# Editing a nanobody against a PKD domain-containing protein

The target was a PKD domain-containing protein from Candidatus Kuenenbacteria bacterium RIFCSPHIGHO2_12_FULL_42_14.

Target sequence: MSDKVKFLEKPYLRLRKAEVKGNSVTIGIEKYVLYDFPLGSGKKADEDREALLHLVKDNFAILIDYWAVDWDYDGLTFKSQWQDLRGLGRKTKIVTTEKEHIYEKVGKHTIAVRVVDIFGNDATATMEVKI

Starting nanobody, numbered sequentially along the chain: QVQLQESGGGLVQAGGSLRLSCAASGRTDSIYLVGWFRQAPGTEREFVAAIIWRDGSTYYADSVKGRFTISIDKAKNTVYLQMNSLKPEDTAVYYCAALARDSSGRLKLYWGQGTQVTVSS

Predicted starting complex, target first:
Amino acid sequence: MSDKVKFLEKPYLRLRKAEVKGNSVTIGIEKYVLYDFPLGSGKKADEDREALLHLVKDNFAILIDYWAVDWDYDGLTFKSQWQDLRGLGRKTKIVTTEKEHIYEKVGKHTIAVRVVDIFGNDATATMEVKI
Amino acid sequence: QVQLQESGGGLVQAGGSLRLSCAASGRTDSIYLVGWFRQAPGTEREFVAAIIWRDGSTYYADSVKGRFTISIDKAKNTVYLQMNSLKPEDTAVYYCAALARDSSGRLKLYWGQGTQVTVSS
């Protein structure tokens, strides 16, 4: 039955309310939820999944491998204009969860955000801002 | 493909300190994070602290923030949990676990055998 059902849950991505100040916009990741960890099946896998859920419950940034922003998404092609990655060398940082951008043009802009997690899943969310 | 060995548990009076060690062996270059979990009889295993292997970022359960410190010595492939200001409710078996990639590149969770911590009042 489950093999024939196409309701496998995609990761859930929610963005913070955009903070608009003049032509400056700050966006951020509010929540990232992974409903299924790809750890296999069986009792051991279920116990491991539960342990990881307990670990990431209030620490969703642990799951993020990188995230990227398209500040003027056209609805068709995601163009990564900025990104933050967890581990890029001998000195690495906690992945940031917000980013500021300054628009040159007034009007409506669609922002697309893509998150890729350590398991290789991805999620995209969009929002509109008016400058 | 990652083996973990905890040590450092024991009996301590309330207000005291212990340091747990988690020695990793095997494919330690495949480790993404190491975490400590604990389980008291009749309860579910709960998260205590975690450290990201590559960048040293740390995370703590609210119940231990300010009292426990997780750290790593990469040269010895060992993760430590420094437990200060211990309380009777910290009594549990403490397990370390590593989230690491196997030979096929899939993330798996590897567990140690556990070490008993008993805090007397």

Every structure and effect described here comes from computational prediction, not measurement.

## 1. Position 32

The first candidate put leucine in place of the binder's Tyr32. This CDR1 tyrosine hydrogen-bonded to the target's Arg86 and Ile62 backbone, and lay against Arg86 and Ile118. Predicted affinity was far lower, and no reliable pose emerged. Leucine lacks both ring and hydroxyl, so it probably could not replace that combination of packing and hydrogen bonding.

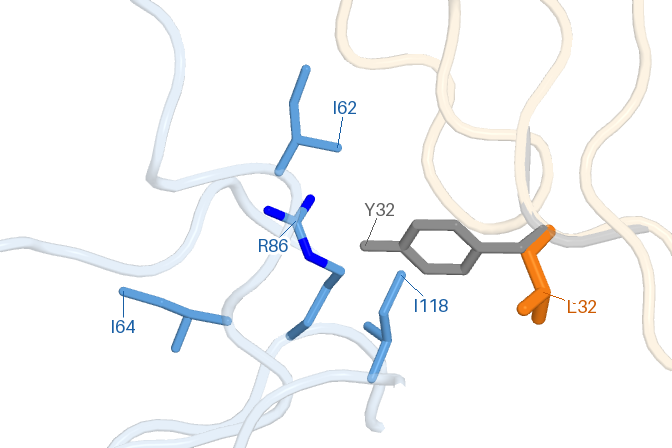
Leucine in place of Tyr32 near Ile62, Arg86 and Ile118, with the old side chain gray, the new one orange and target residues blue. Here and below, any dashes link polar atoms that lie close in one sampled model; the text counts only contacts that most of the models share.

## 2. Position 52

Phenylalanine went in place of CDR2's Ile52, which only grazed the target's Ile62 and Arg86. The candidate was expected to be a weaker binder. The ring met target Ile62 and Ile118, but the pose shifted and binder Tyr32 lost both hydrogen bonds, suggesting that the added bulk displaced better contacts.

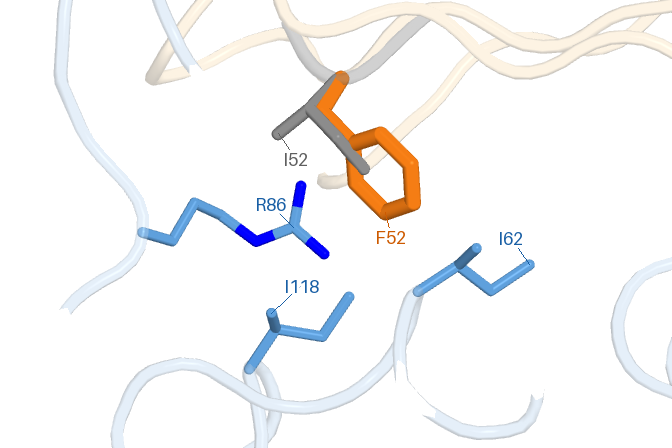
Phenylalanine in place of Ile52, with target Ile62, Arg86 and Ile118.

## 3. Position 99

This candidate had tyrosine in place of CDR3's Leu99, which rested on the target's helical Leu52. The edit was predicted to destabilize the complex severely. No dependable pose resulted; the larger ring may not have fitted against the helix.

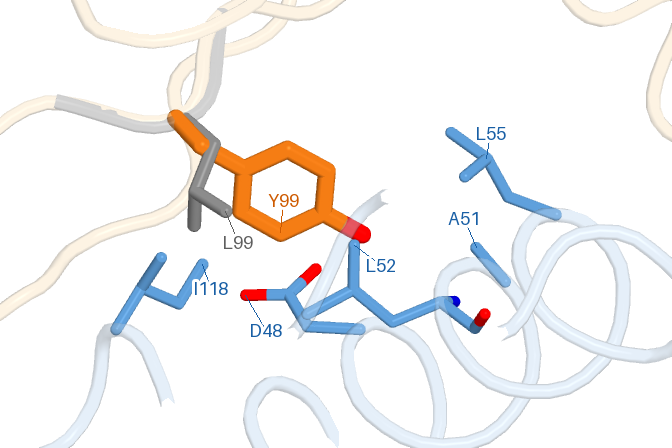
Tyrosine in place of Leu99, near target Leu52 and Leu55.

## 4. Positions 32 and 55

Glutamine in place of Tyr32 came with serine in place of CDR2's Asp55. Both original residues engaged the target's Arg86, Asp55 through a salt bridge, and Asp55 also touched target Thr92. The pair was computed to be highly unfavorable, leaving the pose uncertain. Removing two partners of one arginine was a plausible cause.

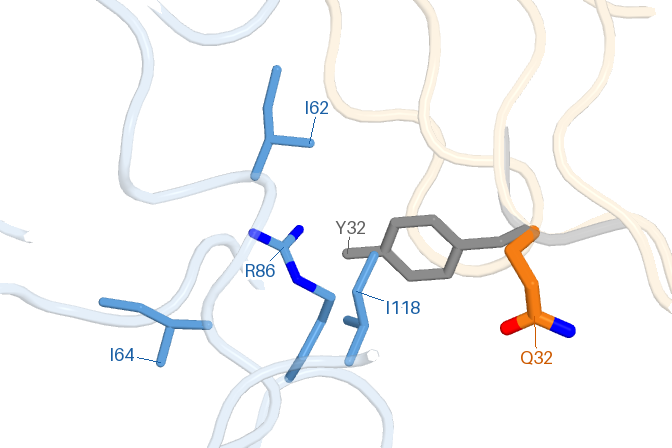
Glutamine in place of Tyr32, with target Ile62, Arg86 and Ile118.

## 5. Positions 57 and 109

Here asparagine stood in place of CDR2's Ser57, which brushed target Ile94, and proline in place of CDR3's Leu109, which contacted target Asp48 and Leu52. A much weaker binder was expected, with no trustworthy pose. Proline may have distorted the loop, although neither edit was tested alone.

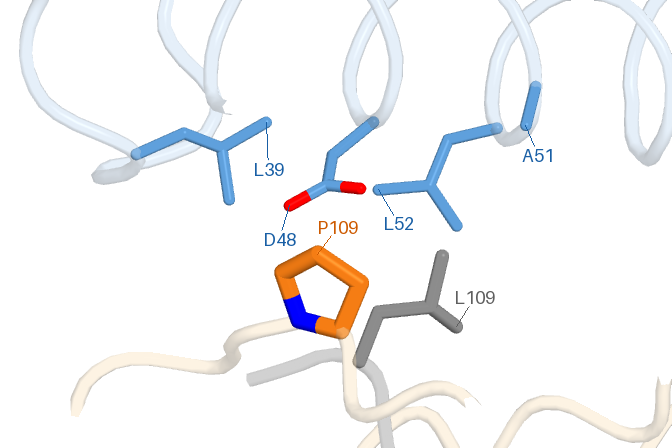
Proline in place of Leu109, near target Asp48, Ala51 and Leu52.

## 6. Position 107

The edit was glutamate in place of CDR3's Leu107, which nestled against the target's Ile118 and Phe119. It was predicted to diminish binding sharply, and the nanobody could not be placed reliably. Burying a charge against these hydrophobic side chains was probably costly.

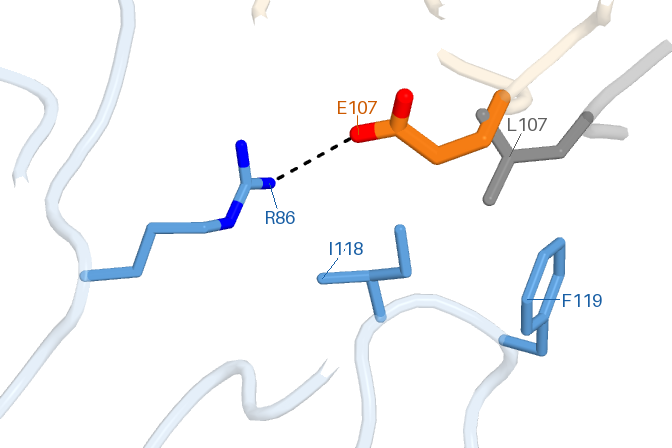
Glutamate in place of Leu107, with target Ile118 and Phe119.

## 7. Position 55

Glycine in place of Asp55 removed the side chain that paired with target Arg86 and touched Thr92. Predicted affinity fell steeply, with no credible pose. The lost salt bridge was a likely reason, though glycine could also have loosened CDR2.

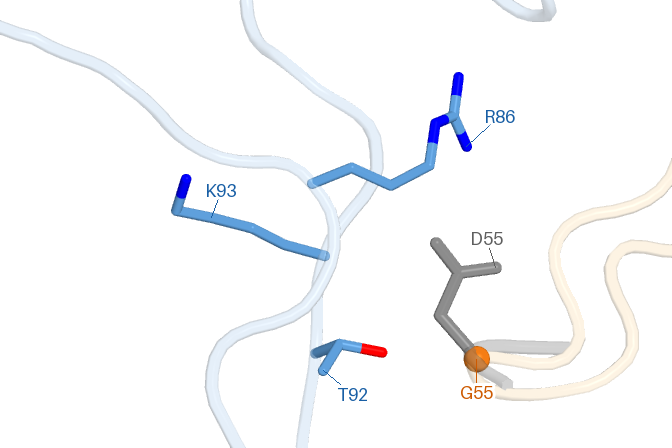
Glycine in place of Asp55, near target Arg86, Thr92 and Lys93.

## 8. Positions 32 and 109

Phenylalanine went in place of both Tyr32, the partner of target Ile62, Arg86 and Ile118, and Leu109, beside target Asp48 and Leu52. The combination was computed to be unfavorable. In a shifted pose, Phe109 added target Ala51, while Phe32 met only target Phe119. The missing hydroxyl may have mattered, but the edits' effects could not be separated.

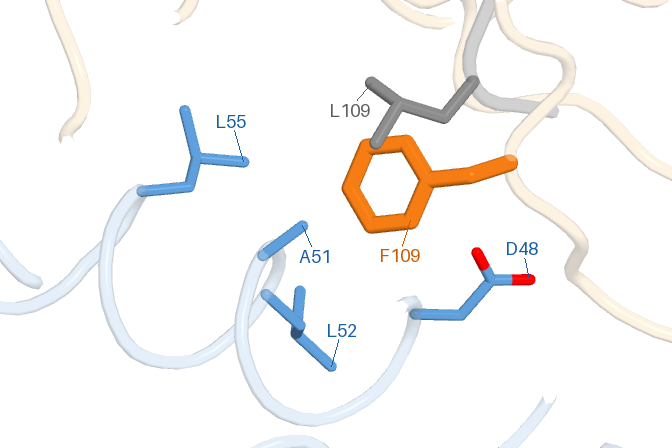
Phenylalanine in place of Leu109, with target Asp48, Ala51 and Leu52.

## 9. Positions 32 and 101

This candidate combined glutamine in place of Tyr32 with leucine in place of CDR3's Arg101. The originals hydrogen-bonded to the target backbone at Ile62 and Ile118, respectively. The edits were predicted to destabilize the complex greatly, and no clear pose formed. Losing the tyrosine alone might have sufficed.

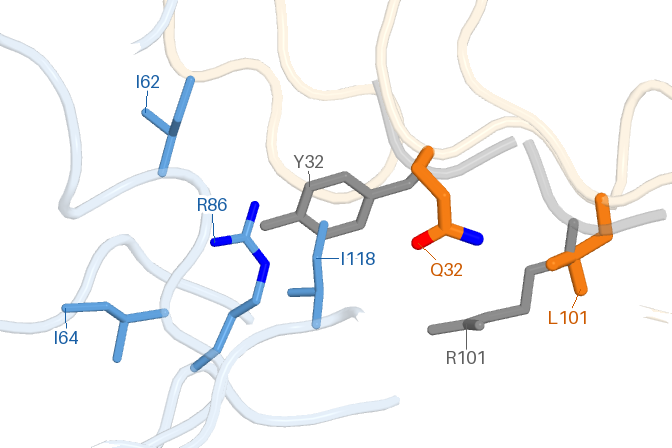
Glutamine in place of Tyr32 and leucine in place of Arg101, near target Ile62, Arg86 and Ile118.

## 10. Positions 99 and 107

Isoleucine in place of Leu99, next to target Leu52, accompanied glycine in place of Leu107, next to target Ile118 and Phe119. Predicted affinity was much lower and the pose unresolved. Glycine presumably left the hydrophobic patch uncovered, though isoleucine's branching could have contributed.

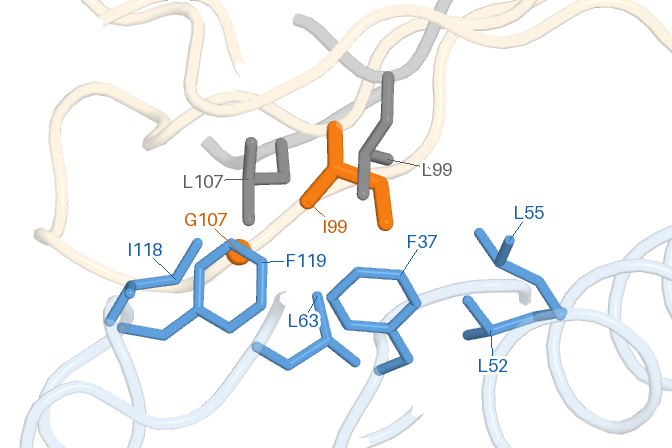
Isoleucine in place of Leu99 and glycine in place of Leu107, with target Leu52, Ile118 and Phe119.

## 11. Position 107

Tryptophan was put in place of Leu107, again at the target's Ile118 and Phe119. The edit was predicted to boost binding, and this candidate became the working design. Trp107 kept both contacts, its broad ring probably covering the patch more fully. Binder Tyr32, Leu33 and Ile52 gained packing against target Leu63, Ile62 and Arg86, respectively, while binder Leu99 left target Leu52.

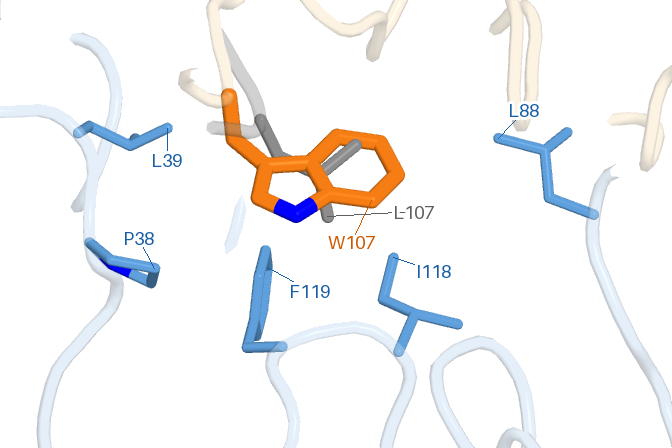
Tryptophan in place of Leu107, with target Pro38, Leu39, Ile118 and Phe119.

## 12. Positions 55 and 107

Leucine in place of Asp55, the partner of target Arg86, came with phenylalanine in place of Trp107, on target Ile118 and Phe119. The candidate was expected to be a far weaker binder. Phe107 held the same contacts, and Leu55 reached target Thr92, Lys93 and Ile94. However, Arg86 lost its salt bridge and its hydrogen bond with binder Tyr32, and now faced the positive binder Arg101. That imbalance, the smaller ring, or both may have been responsible.

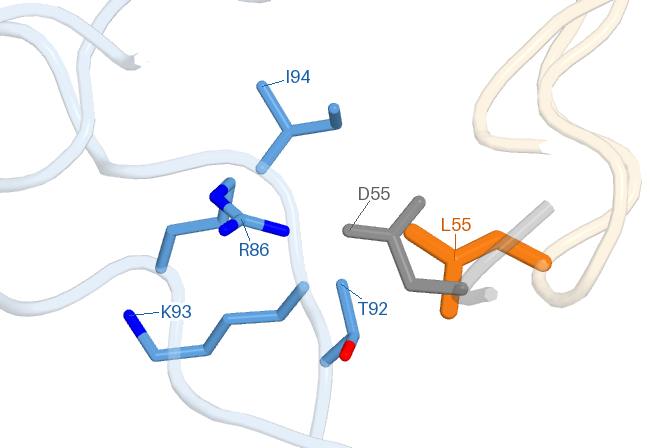
Leucine in place of Asp55, with target Arg86, Thr92, Lys93 and Ile94.

## 13. Position 108

Threonine went in place of CDR3's Lys108, which scarcely reached target Leu39. Predicted affinity was essentially unchanged, and the edit was not kept. Thr108 only skimmed target Leu39, Lys44 and Asp48, suggesting a peripheral position.

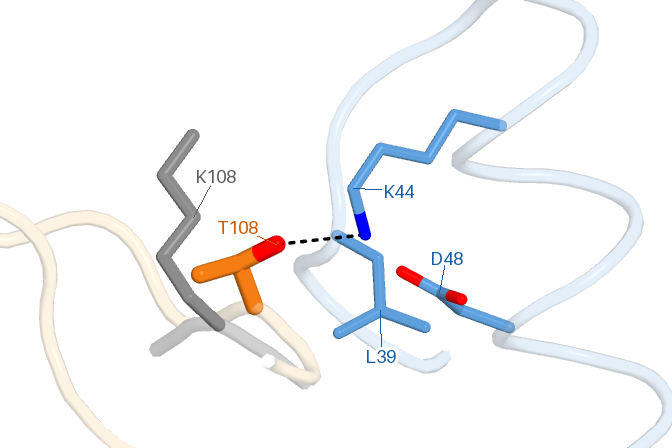
Threonine in place of Lys108, near target Leu39, Lys44 and Asp48.

## 14. Positions 32 and 55

Glycine in place of Tyr32, which contacted target Ile62, Leu63, Arg86 and Ile118, was paired with glutamate in place of Asp55, also bound to Arg86. Together they were computed to be strongly unfavorable, with no convincing pose. Keeping the negative charge apparently could not offset losing the ring, and glutamate's extra length may itself have hurt.

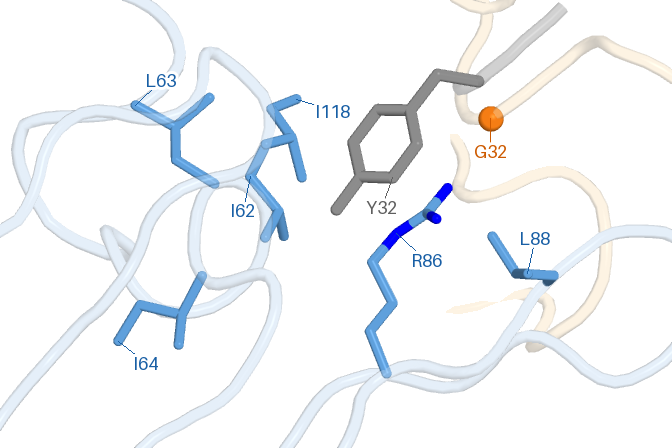
Glycine in place of Tyr32, with target Ile62, Leu63, Arg86 and Ile118.

## 15. Positions 30 and 101

This candidate had glycine in place of CDR1's Ser30, which made no lasting target contact, and lysine in place of Arg101, now only grazing target Ile118. The pair was computed to be neutral and was not carried forward. Neither new residue engaged the target consistently, which probably explained the tolerance, although binder Ser57 gained a hydrogen bond to the target's Lys93 backbone.

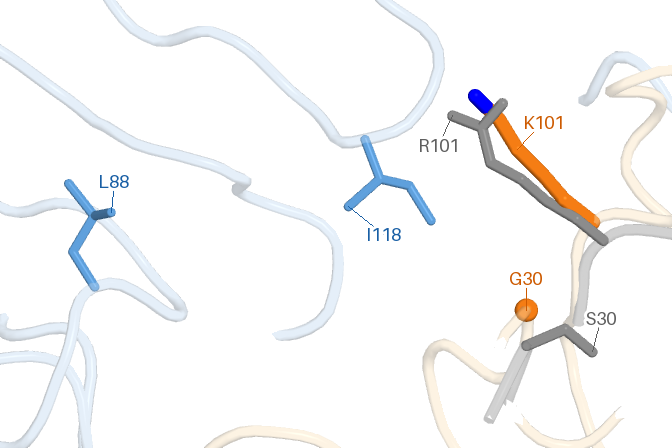
Glycine in place of Ser30 and lysine in place of Arg101, with target Leu88 and Ile118.

## 16. Positions 52 and 59

CDR2 received glutamine in place of Ile52, which leaned on target Arg86, and methionine in place of Tyr59, which touched target Asn59 and Ile62 and hydrogen-bonded to Arg86. The pair was predicted to stabilize the complex, and both edits joined Trp107 in the working design.

Gln52 settled against target Thr92 and Ile94, while Met59 kept target Asn59 and Ile62 and added Ile94. Binder Arg54 reached target Arg90. Binder Tyr32 traded target Leu63, Ile118 and its Arg86 hydrogen bond for packing on Ile62 and Thr92. The flexible side chains may have seated CDR2 better along this target loop, but neither could be credited alone.

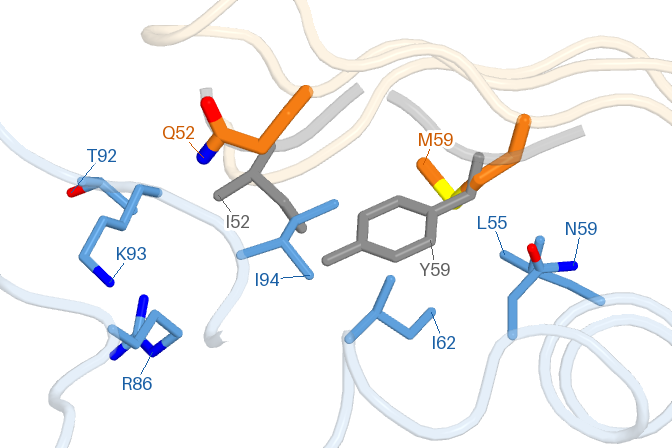
Glutamine in place of Ile52 and methionine in place of Tyr59, with target Asn59, Ile62, Thr92 and Ile94.

## 17. Position 32

Isoleucine was tried in place of Tyr32, which now lay against target Ile62, Arg86 and Thr92 and still hydrogen-bonded to the Ile62 backbone. It was predicted to diminish binding greatly. Ile32 hardly reached Ile62 and Arg86, and binder Gln52 and Arg54 lost contacts with the target loop. The tyrosine's reach and hydroxyl seemed to support its neighbors too.

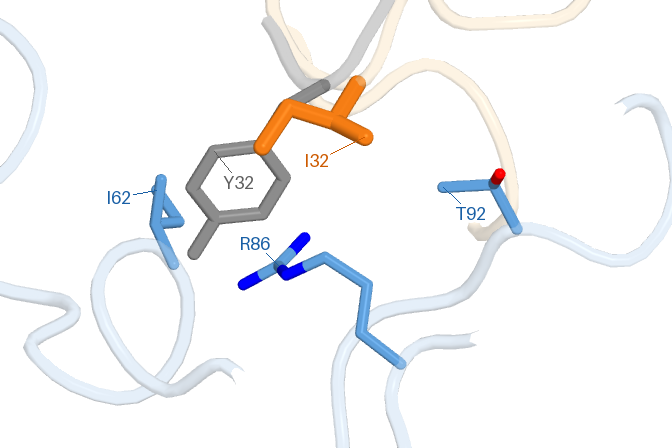
Isoleucine in place of Tyr32, near target Ile62, Arg86 and Thr92.

## 18. Position 59

The edit was glutamate in place of Met59, which contacted the target's Asn59, Ile62 and Ile94. Predicted affinity was far lower. The pose shifted, and Glu59 retained only Ile62. A carboxylate probably suited the two isoleucines less well than methionine or the original tyrosine had.

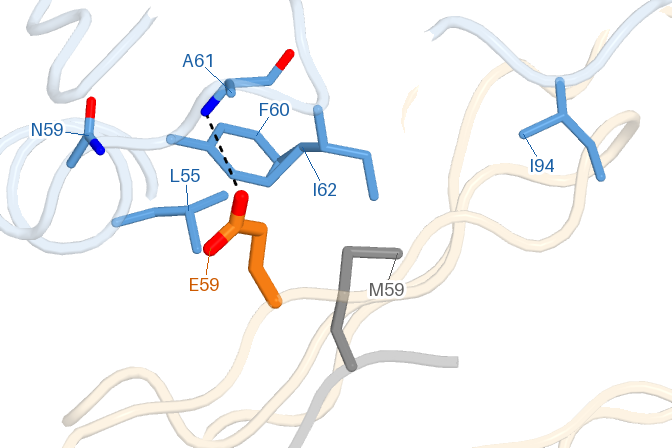
Glutamate in place of Met59, with target Asn59, Ile62 and Ile94.

## What the predictions favor

The best design was candidate 16, carrying Gln52, Met59 and Trp107. It had a confidently modelled interface and was expected to be a much stronger binder than the start.

Final sequence: QVQLQESGGGLVQAGGSLRLSCAASGRTDSIYLVGWFRQAPGTEREFVAAIQWRDGSTMYADSVKGRFTISIDKAKNTVYLQMNSLKPEDTAVYYCAALARDSSGRWKLYWGQGTQVTVSS

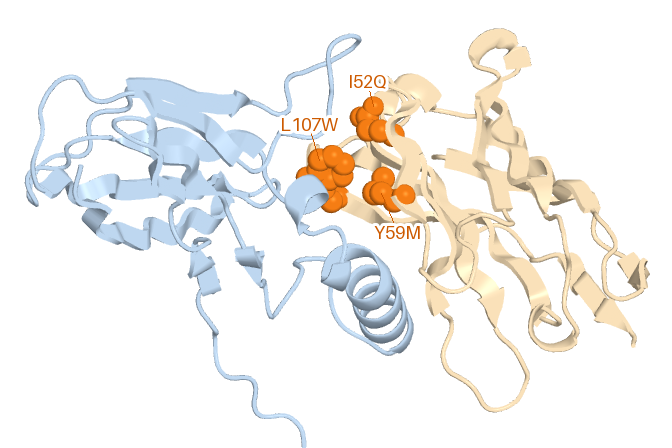
The final complex, with the target pale blue, the binder pale orange and the changed side chains as orange spheres.

The predictions favored tyrosine at binder position 32, hydrogen-bonded to the target's Ile62 backbone, and a large hydrophobic residue at 107, with tryptophan the best tried against target Ile118 and Phe119. In CDR2, they favored glutamine at 52 together with methionine at 59, covering target Thr92, Ile94 and Ile62. Every candidate lacking Asp55 fared poorly, although this residue finally contacted target Lys93 and the Ile94 backbone instead of Arg86. Binder Phe37, Phe47, Leu109 and Trp111 lined the target's helical face from Asp48 to Leu55, but the three framework residues were never varied.

Binder positions 30, 101 and 108 appeared tolerant of the mild edits in candidates 13 and 15. The predictions argued against replacing Tyr32 or Asp55, introducing the aromatic rings tried at 52 and 99, and placing negative charge at 59 or 107, where the target offered largely hydrophobic surface.